Target, a LysR substrate-binding domain-containing protein from Enterobacteriaceae: MVIALPRDNPLATQPTLALEQLRDVAPILFPREVAPGLYELVYNSCLRAGIDMQRAWQSSEISSSLSMVNAGFGFALVPQSMTCIQQPNVSYHPLSGAPLKTDIAIAW

Starting binder, a nanobody: QVQLQESGGGLVQPGGSLRLSCAASGDTFGIKLMGWYRQSPGKQRELVATILSDGVKDHVYSVKGRFTISRENAKNAWYLQMNSLKPEDTGVYYCHAAKTAYLESWGQGTQVTVSS

The target's site combines a helical stretch, including Ser64, Ser67 and Ala71, with loops carrying Asp24 to Ala26, Arg55, Trp57 to Glu61, and Phe73. Numbering runs sequentially along each chain, without an antibody scheme. All structures and outcomes here are computed rather than measured, however believable they look. Every mutation is in the nanobody, and the starting design is the first lead.

What happens with Thr100Ile and Ala101Val in CDR3, where Thr100 grazes target Trp57 and Phe73 and Ala101 rests against Trp57?

Result: The variant ranks far lower and has no reliable pose. Branched valine may crowd the indole ring, though either mutation could be responsible.

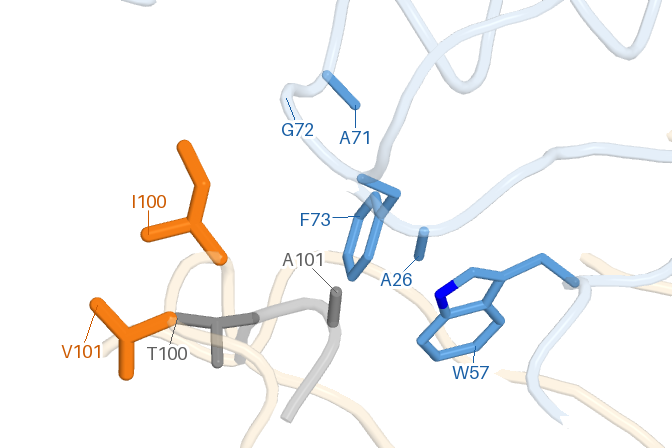
Ala101Val and Thr100Ile overlaid on the earlier pose near target Trp57 and Phe73, with old side chains gray, new ones orange and target residues blue. In every panel, a dashed line is a polar contact in that particular model; the text goes by what most predictions agree on, which may be fewer bonds.

How do Val56Ile, Ala101Gly, Tyr102Asn and Glu104Arg fare? Val56 in CDR2 brushes target Ser67, Ala101 and Glu104 touch Trp57, the latter lightly, and Tyr102 hydrogen-bonds to Asp24's backbone.

Result: The ranking is essentially unchanged, and the lead stays. Ile56 settles against Ser67, and Arg104 hydrogen-bonds to the target backbone at Arg55 and Ala56. Gly101 loses its contact and Asn102 the Asp24 bond, so gains and losses may cancel.

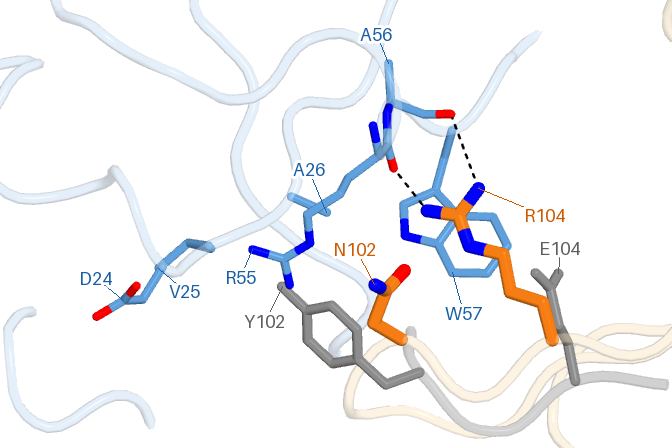
Glu104Arg and Tyr102Asn beside target Asp24, Arg55 and Trp57.

What follows from Leu33Ser and Asp58Glu? Leu33 in CDR1 lies against target Phe73, while Asp58 in CDR2 hydrogen-bonds to Ser60 and Ser64, near the like-charged Glu61.

Result: It ranks far lower, with no dependable placement. Serine gives up hydrophobic surface, and the longer glutamate may overshoot the target's serines.

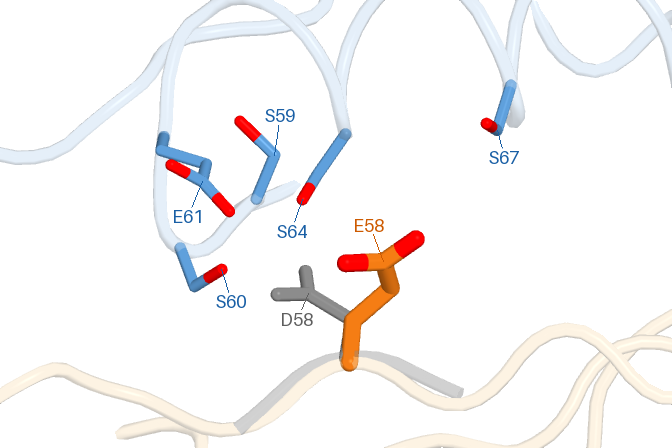
Asp58Glu overlaid on the earlier pose near target Ser60, Glu61 and Ser64.

What about Leu33Ile with Ala101Val, replacing side chains that meet target Phe73 and Trp57, respectively?

Result: The pair ranks far lower, and its pose is uncertain. Both mutations add a branch next to the backbone, which may fit poorly against flat rings.

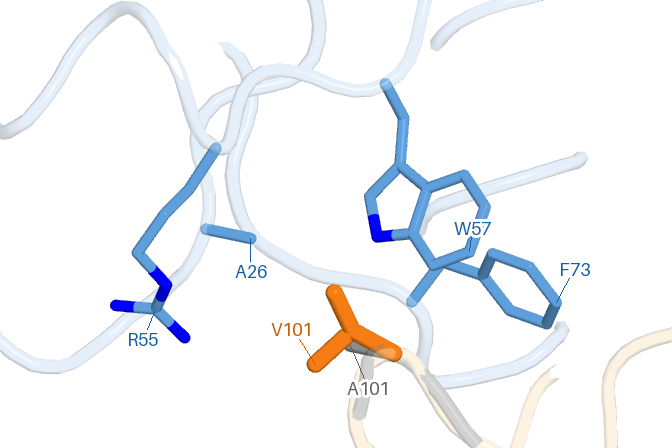
Ala101Val near target Trp57 and Phe73.

Where do Leu52His, Val56Asp, Lys99Thr and Tyr102Asn place the design? Leu52 in CDR2 covers target Ser67 and Ala71, Val56 skims Ser67, Lys99 skims Phe73, and Tyr102 bonds to Asp24.

Result: Far lower, without a trustworthy pose. Asn102 was tolerated in another combination, so suspicion falls more on the rest, including polar histidine facing Ala71.

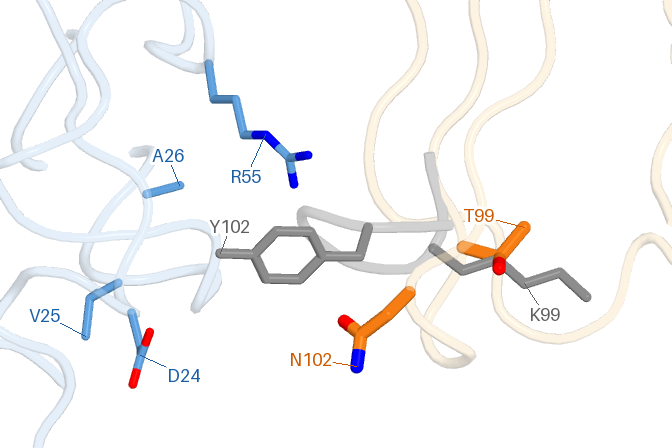
Tyr102Asn and Lys99Thr overlaid on the earlier pose near target Asp24 and Arg55.

How does a variant with His59Met, Ala98Val, Tyr102Gln and Glu104Ile compare? Ala98 sits against target Trp57 and Phe73, Tyr102 bonds to Asp24, and His59 and Glu104 graze Ser60 and Trp57, respectively.

Result: It ranks far below the current lead, and no convincing complex forms. Valine may be too bulky at 98, but the causes cannot be separated.

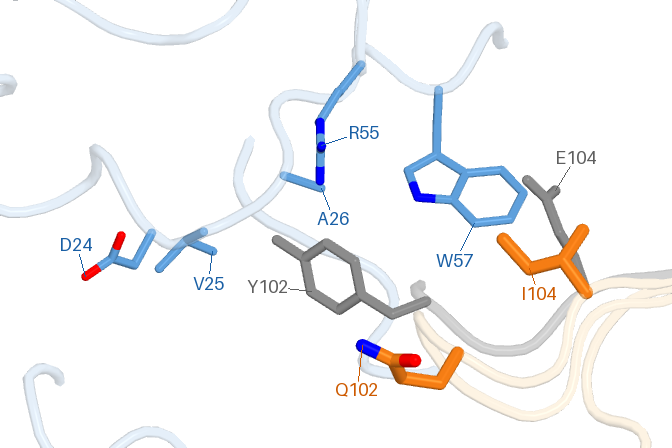
Tyr102Gln and Glu104Ile overlaid on the earlier pose near target Asp24, Arg55 and Trp57.

What comes of Met34Arg, Asp54Asn, Val56Arg and Thr100Asn? Met34 and Asp54 make no lasting target contact, Val56 brushes Ser67, and Thr100 brushes Trp57 and Phe73.

Result: This variant ranks higher and becomes the current lead, carrying all four mutations forward. Arg56 hydrogen-bonds to target Ser63 and Ser67, and Leu33 now reaches Trp57, while Arg34, Asn54 and Asn100 add no contacts. Asp58 loses its Ser60 bonds, and Leu52 leaves Ala71. The new contacts may help, but no single mutation can be credited.

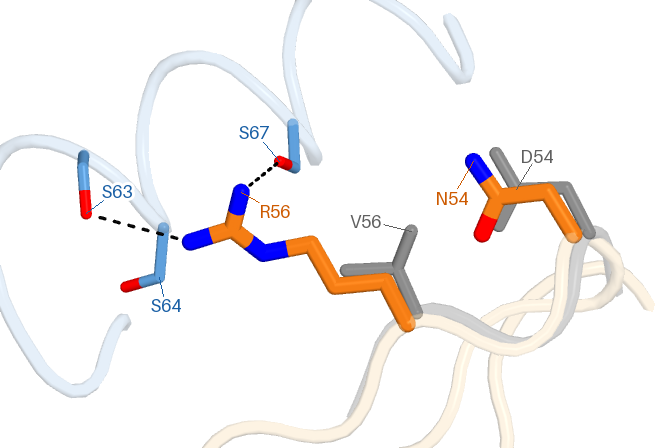
Val56Arg and Asp54Asn beside target Ser63, Ser64 and Ser67.

What is the effect of Leu33Ile and Arg56Tyr, when Leu33 spans target Trp57 and Phe73 and Arg56 bonds to Ser63 and Ser67?

Result: The design ranks far lower, its placement unresolved. Tyrosine may fit poorly against the helix, or Ile33 may again be at fault.

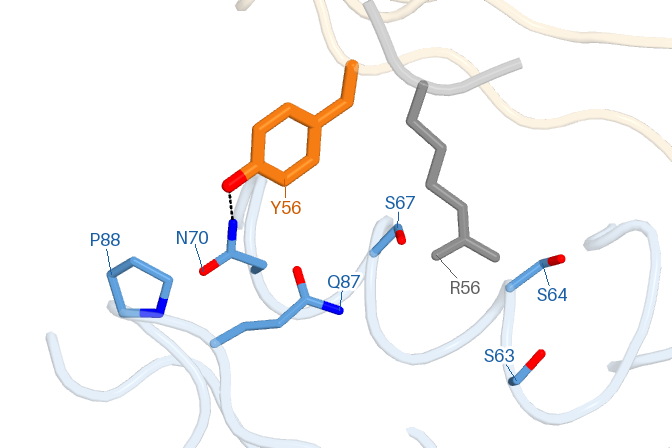
Arg56Tyr near target Ser63 and Ser67.

How do Leu33Ile, Asp58Tyr, His96Asn and Ala101Pro perform? Asp58 lies against target Ser64, His96 against Trp57, and Leu33 against Trp57 and Phe73, which Ala101 only skims.

Result: They rank far lower, with no credible pose. Three mutations reshape the surface facing Trp57, and tyrosine may crowd the target's serines.

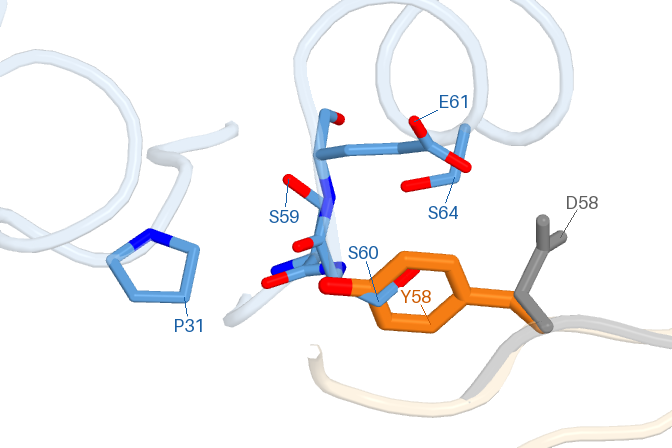
Asp58Tyr overlaid on the earlier pose near target Ser60, Glu61 and Ser64.

And Leu33Ile, Asp58Glu, His96Tyr and Tyr102Glu? Leu33 and His96 contact target Trp57, Asp58 sits by Ser64 and Glu61, and Tyr102 hydrogen-bonds to Asp24 and Arg55.

Result: This set also ranks far lower and cannot be placed reliably. Besides any cost of Ile33, the glutamates may be repelled by target Glu61 and Asp24.

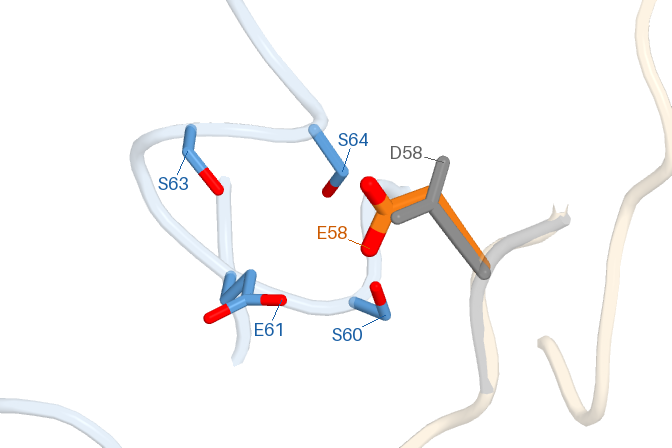
Asp58Glu overlaid on the earlier pose near target Ser60, Glu61 and Ser64.

What do Leu33Gly and Leu52Gly do, given that Leu33 meets target Trp57 and Phe73 and Leu52 meets Ser67?

Result: Far lower is where the variant ranks, with its pose in doubt. Removing both side chains probably strips away hydrophobic packing and loosens the loops.

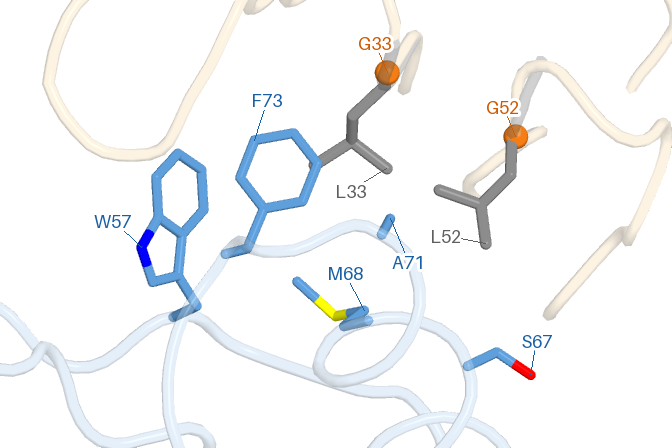
Leu33Gly and Leu52Gly overlaid on the earlier pose near target Trp57, Ser67 and Phe73.

How do Arg56Ser and His96Leu fare, where Arg56 bonds to target Ser63 and Ser67 and His96 leans on Trp57?

Result: The pair ranks higher, and both mutations join the current lead. Ser56 only grazes Ser67 and Leu96 keeps the Trp57 contact, while Leu52 regains Ala71 and Asp58 its Ser60 bonds. Arginine's hydrogen bonds thus appear dispensable. Serine may let CDR2 settle back, and leucine may suit the indole better, but neither is tested alone.

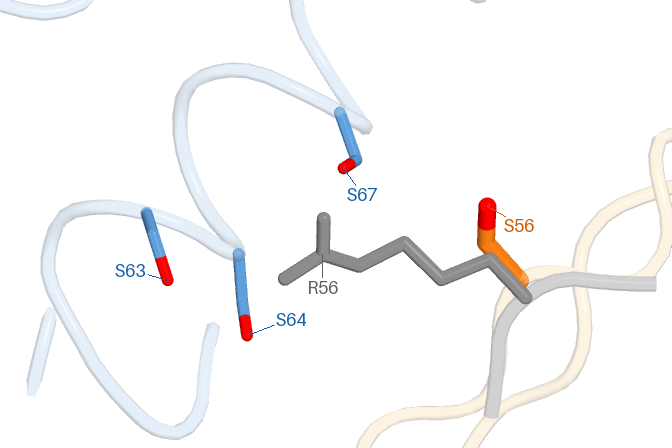
Arg56Ser beside target Ser63, Ser64 and Ser67.

What happens with Asn100Thr and Ala101Ser? Asn100 skims target Trp57 and Phe73, while Ala101 now nestles against both and makes a backbone hydrogen bond to Trp57.

Result: The variant ranks lower. Both positions keep their contacts, but Tyr102 loses a hydrogen bond to target Ala26's backbone. A hydroxyl at 101 may suit the aromatic patch less well, though the return to Thr100 could also matter.

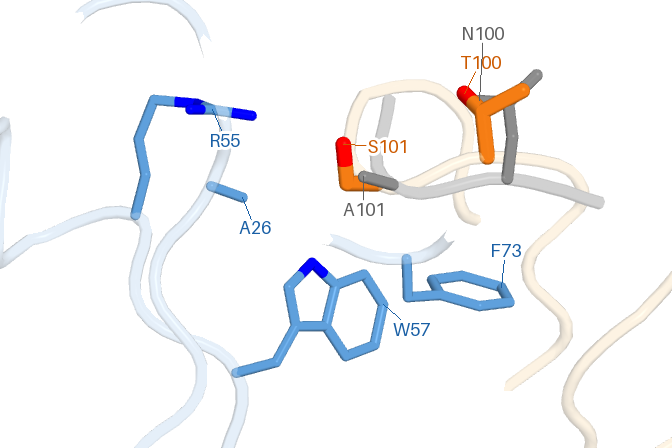
Ala101Ser and Asn100Thr near target Ala26, Trp57 and Phe73.

What about Leu52Tyr, Asn54Gly, Ala98Val and Glu104Tyr? Leu52 covers target Ser67 and Ala71, Asn54 brushes Asn70, Ala98 and Glu104 contact Trp57, and Ala98 also meets Phe73.

Result: They rank far below the current lead, yielding no believable pose. Three side chains grow at existing contacts, so crowding is a plausible cause.

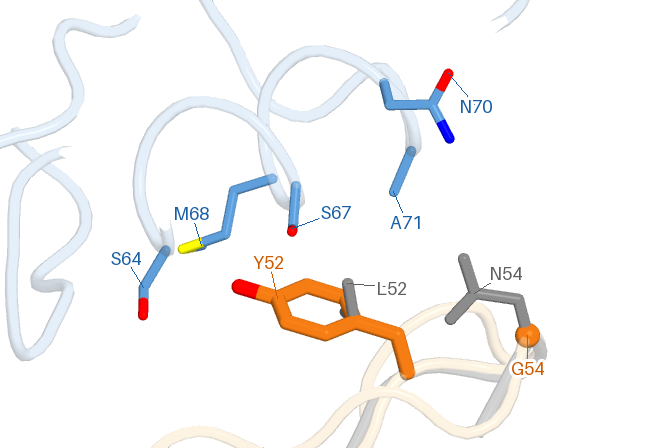
Leu52Tyr and Asn54Gly overlaid on the earlier pose near target Ser67, Asn70 and Ala71.

Where do Ser56Gly and Tyr102Phe land? Ser56 grazes target Ser67, and Tyr102 lies against Arg55 while hydrogen-bonding to the backbone of Asp24 and Ala26.

Result: The variant ranks far lower. Phe102 still meets Arg55, but both hydrogen bonds disappear, and Gly56 makes no lasting contact. Leu33's contact and Ala101's bond with Trp57 also go. The missing hydroxyl probably matters here, although glycine may contribute, and the earlier Asn102 variant held level, perhaps compensated by Arg104.

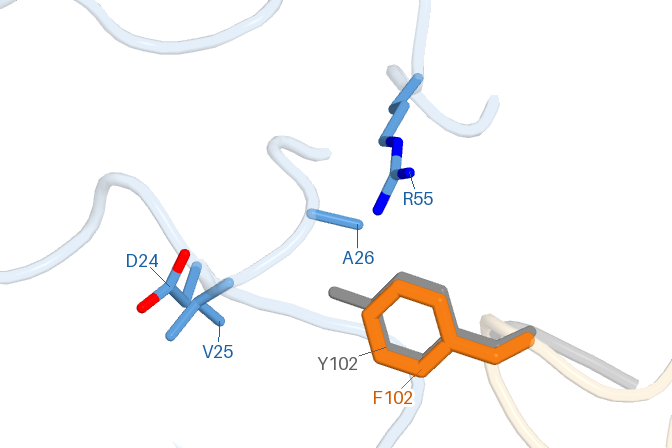
Tyr102Phe beside target Asp24, Ala26 and Arg55.

How do Leu33Ile, Asn54Leu, Ser56Lys and Asn100Ser compare? Leu33 lies against target Trp57 and Phe73, which Asn100 skims, while Asn54 brushes Asn70 and Ser56 brushes Ser67.

Result: Their ranking is far lower and the pose unreliable. Every variant with Ile33 shares this outcome, suggesting that leucine's shape matters, though that mutation never appears alone.

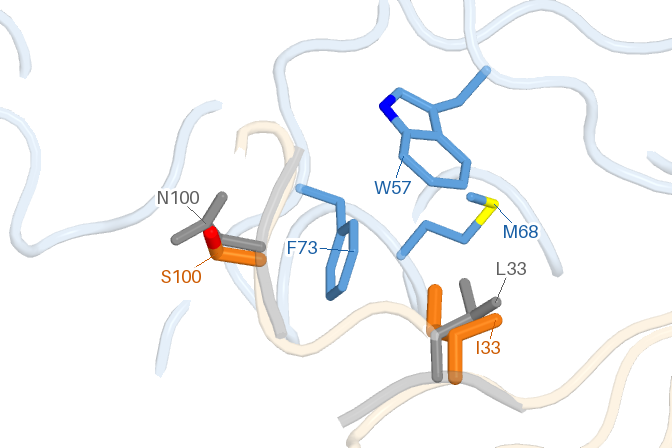
Leu33Ile and Asn100Ser near target Trp57 and Phe73.

What comes of Leu33Phe and Leu52Phe, replacing the leucines against target Trp57 and Phe73 and against Ser67 and Ala71?

Result: This variant ranks far lower, with no well-defined placement. Both positions stay hydrophobic, so size or shape is the likelier problem.

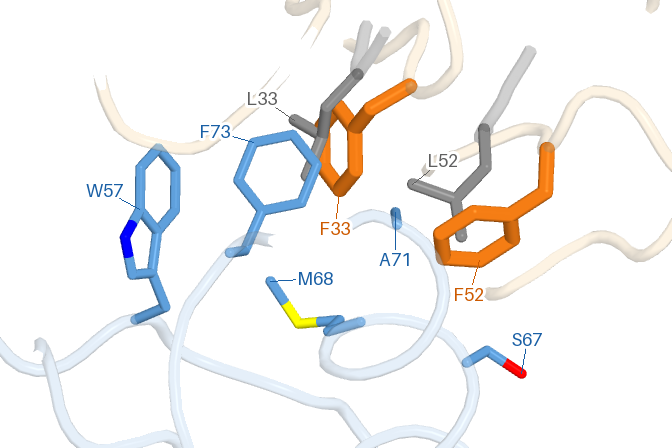
Leu33Phe and Leu52Phe near target Trp57, Ser67, Ala71 and Phe73.

The best design carries Met34Arg, Asp54Asn, Val56Ser, His96Leu and Thr100Asn. It ranks far higher than the start, and its predicted interface is moderately confident.

Final sequence: QVQLQESGGGLVQPGGSLRLSCAASGDTFGIKLRGWYRQSPGKQRELVATILSNGSKDHVYSVKGRFTISRENAKNAWYLQMNSLKPEDTGVYYCLAAKNAYLESWGQGTQVTVSS

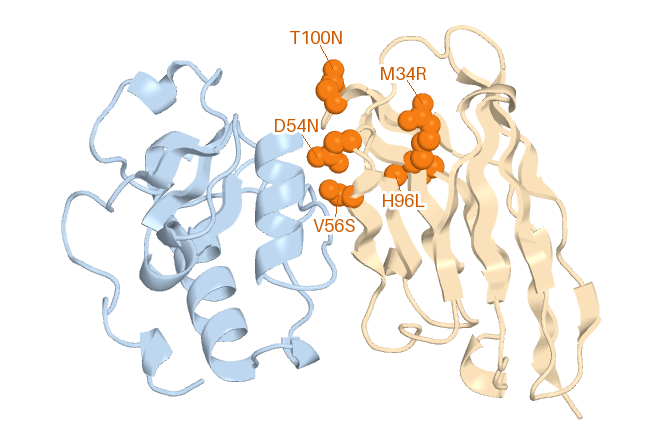
The final complex, with the target pale blue, the binder pale orange and side chains that differ from the start as orange spheres.

The predictions favor a close, nonpolar fit around target Trp57 and Phe73, supplied by the binder's Leu33, Leu96 and small alanines at 98 and 101. They favor Leu52 against the target helix, with position 56 accepting several side chains and serine in the best design. Polar anchors flank this core: Asp58 bonds to target Ser60 and Ser64, and Tyr102 to the backbone of Asp24 and Ala26. The framework, never mutated here, adds Leu47's backbone bond to target Gln58 and Lys64's salt bridge with Glu61.

The predictions disfavor replacing Leu33 or Leu52, enlarging Ala98, Ala101 or Asp58, and removing Tyr102's hydroxyl without compensation. Because every variant combines mutations, these preferences are inferences from recurring patterns.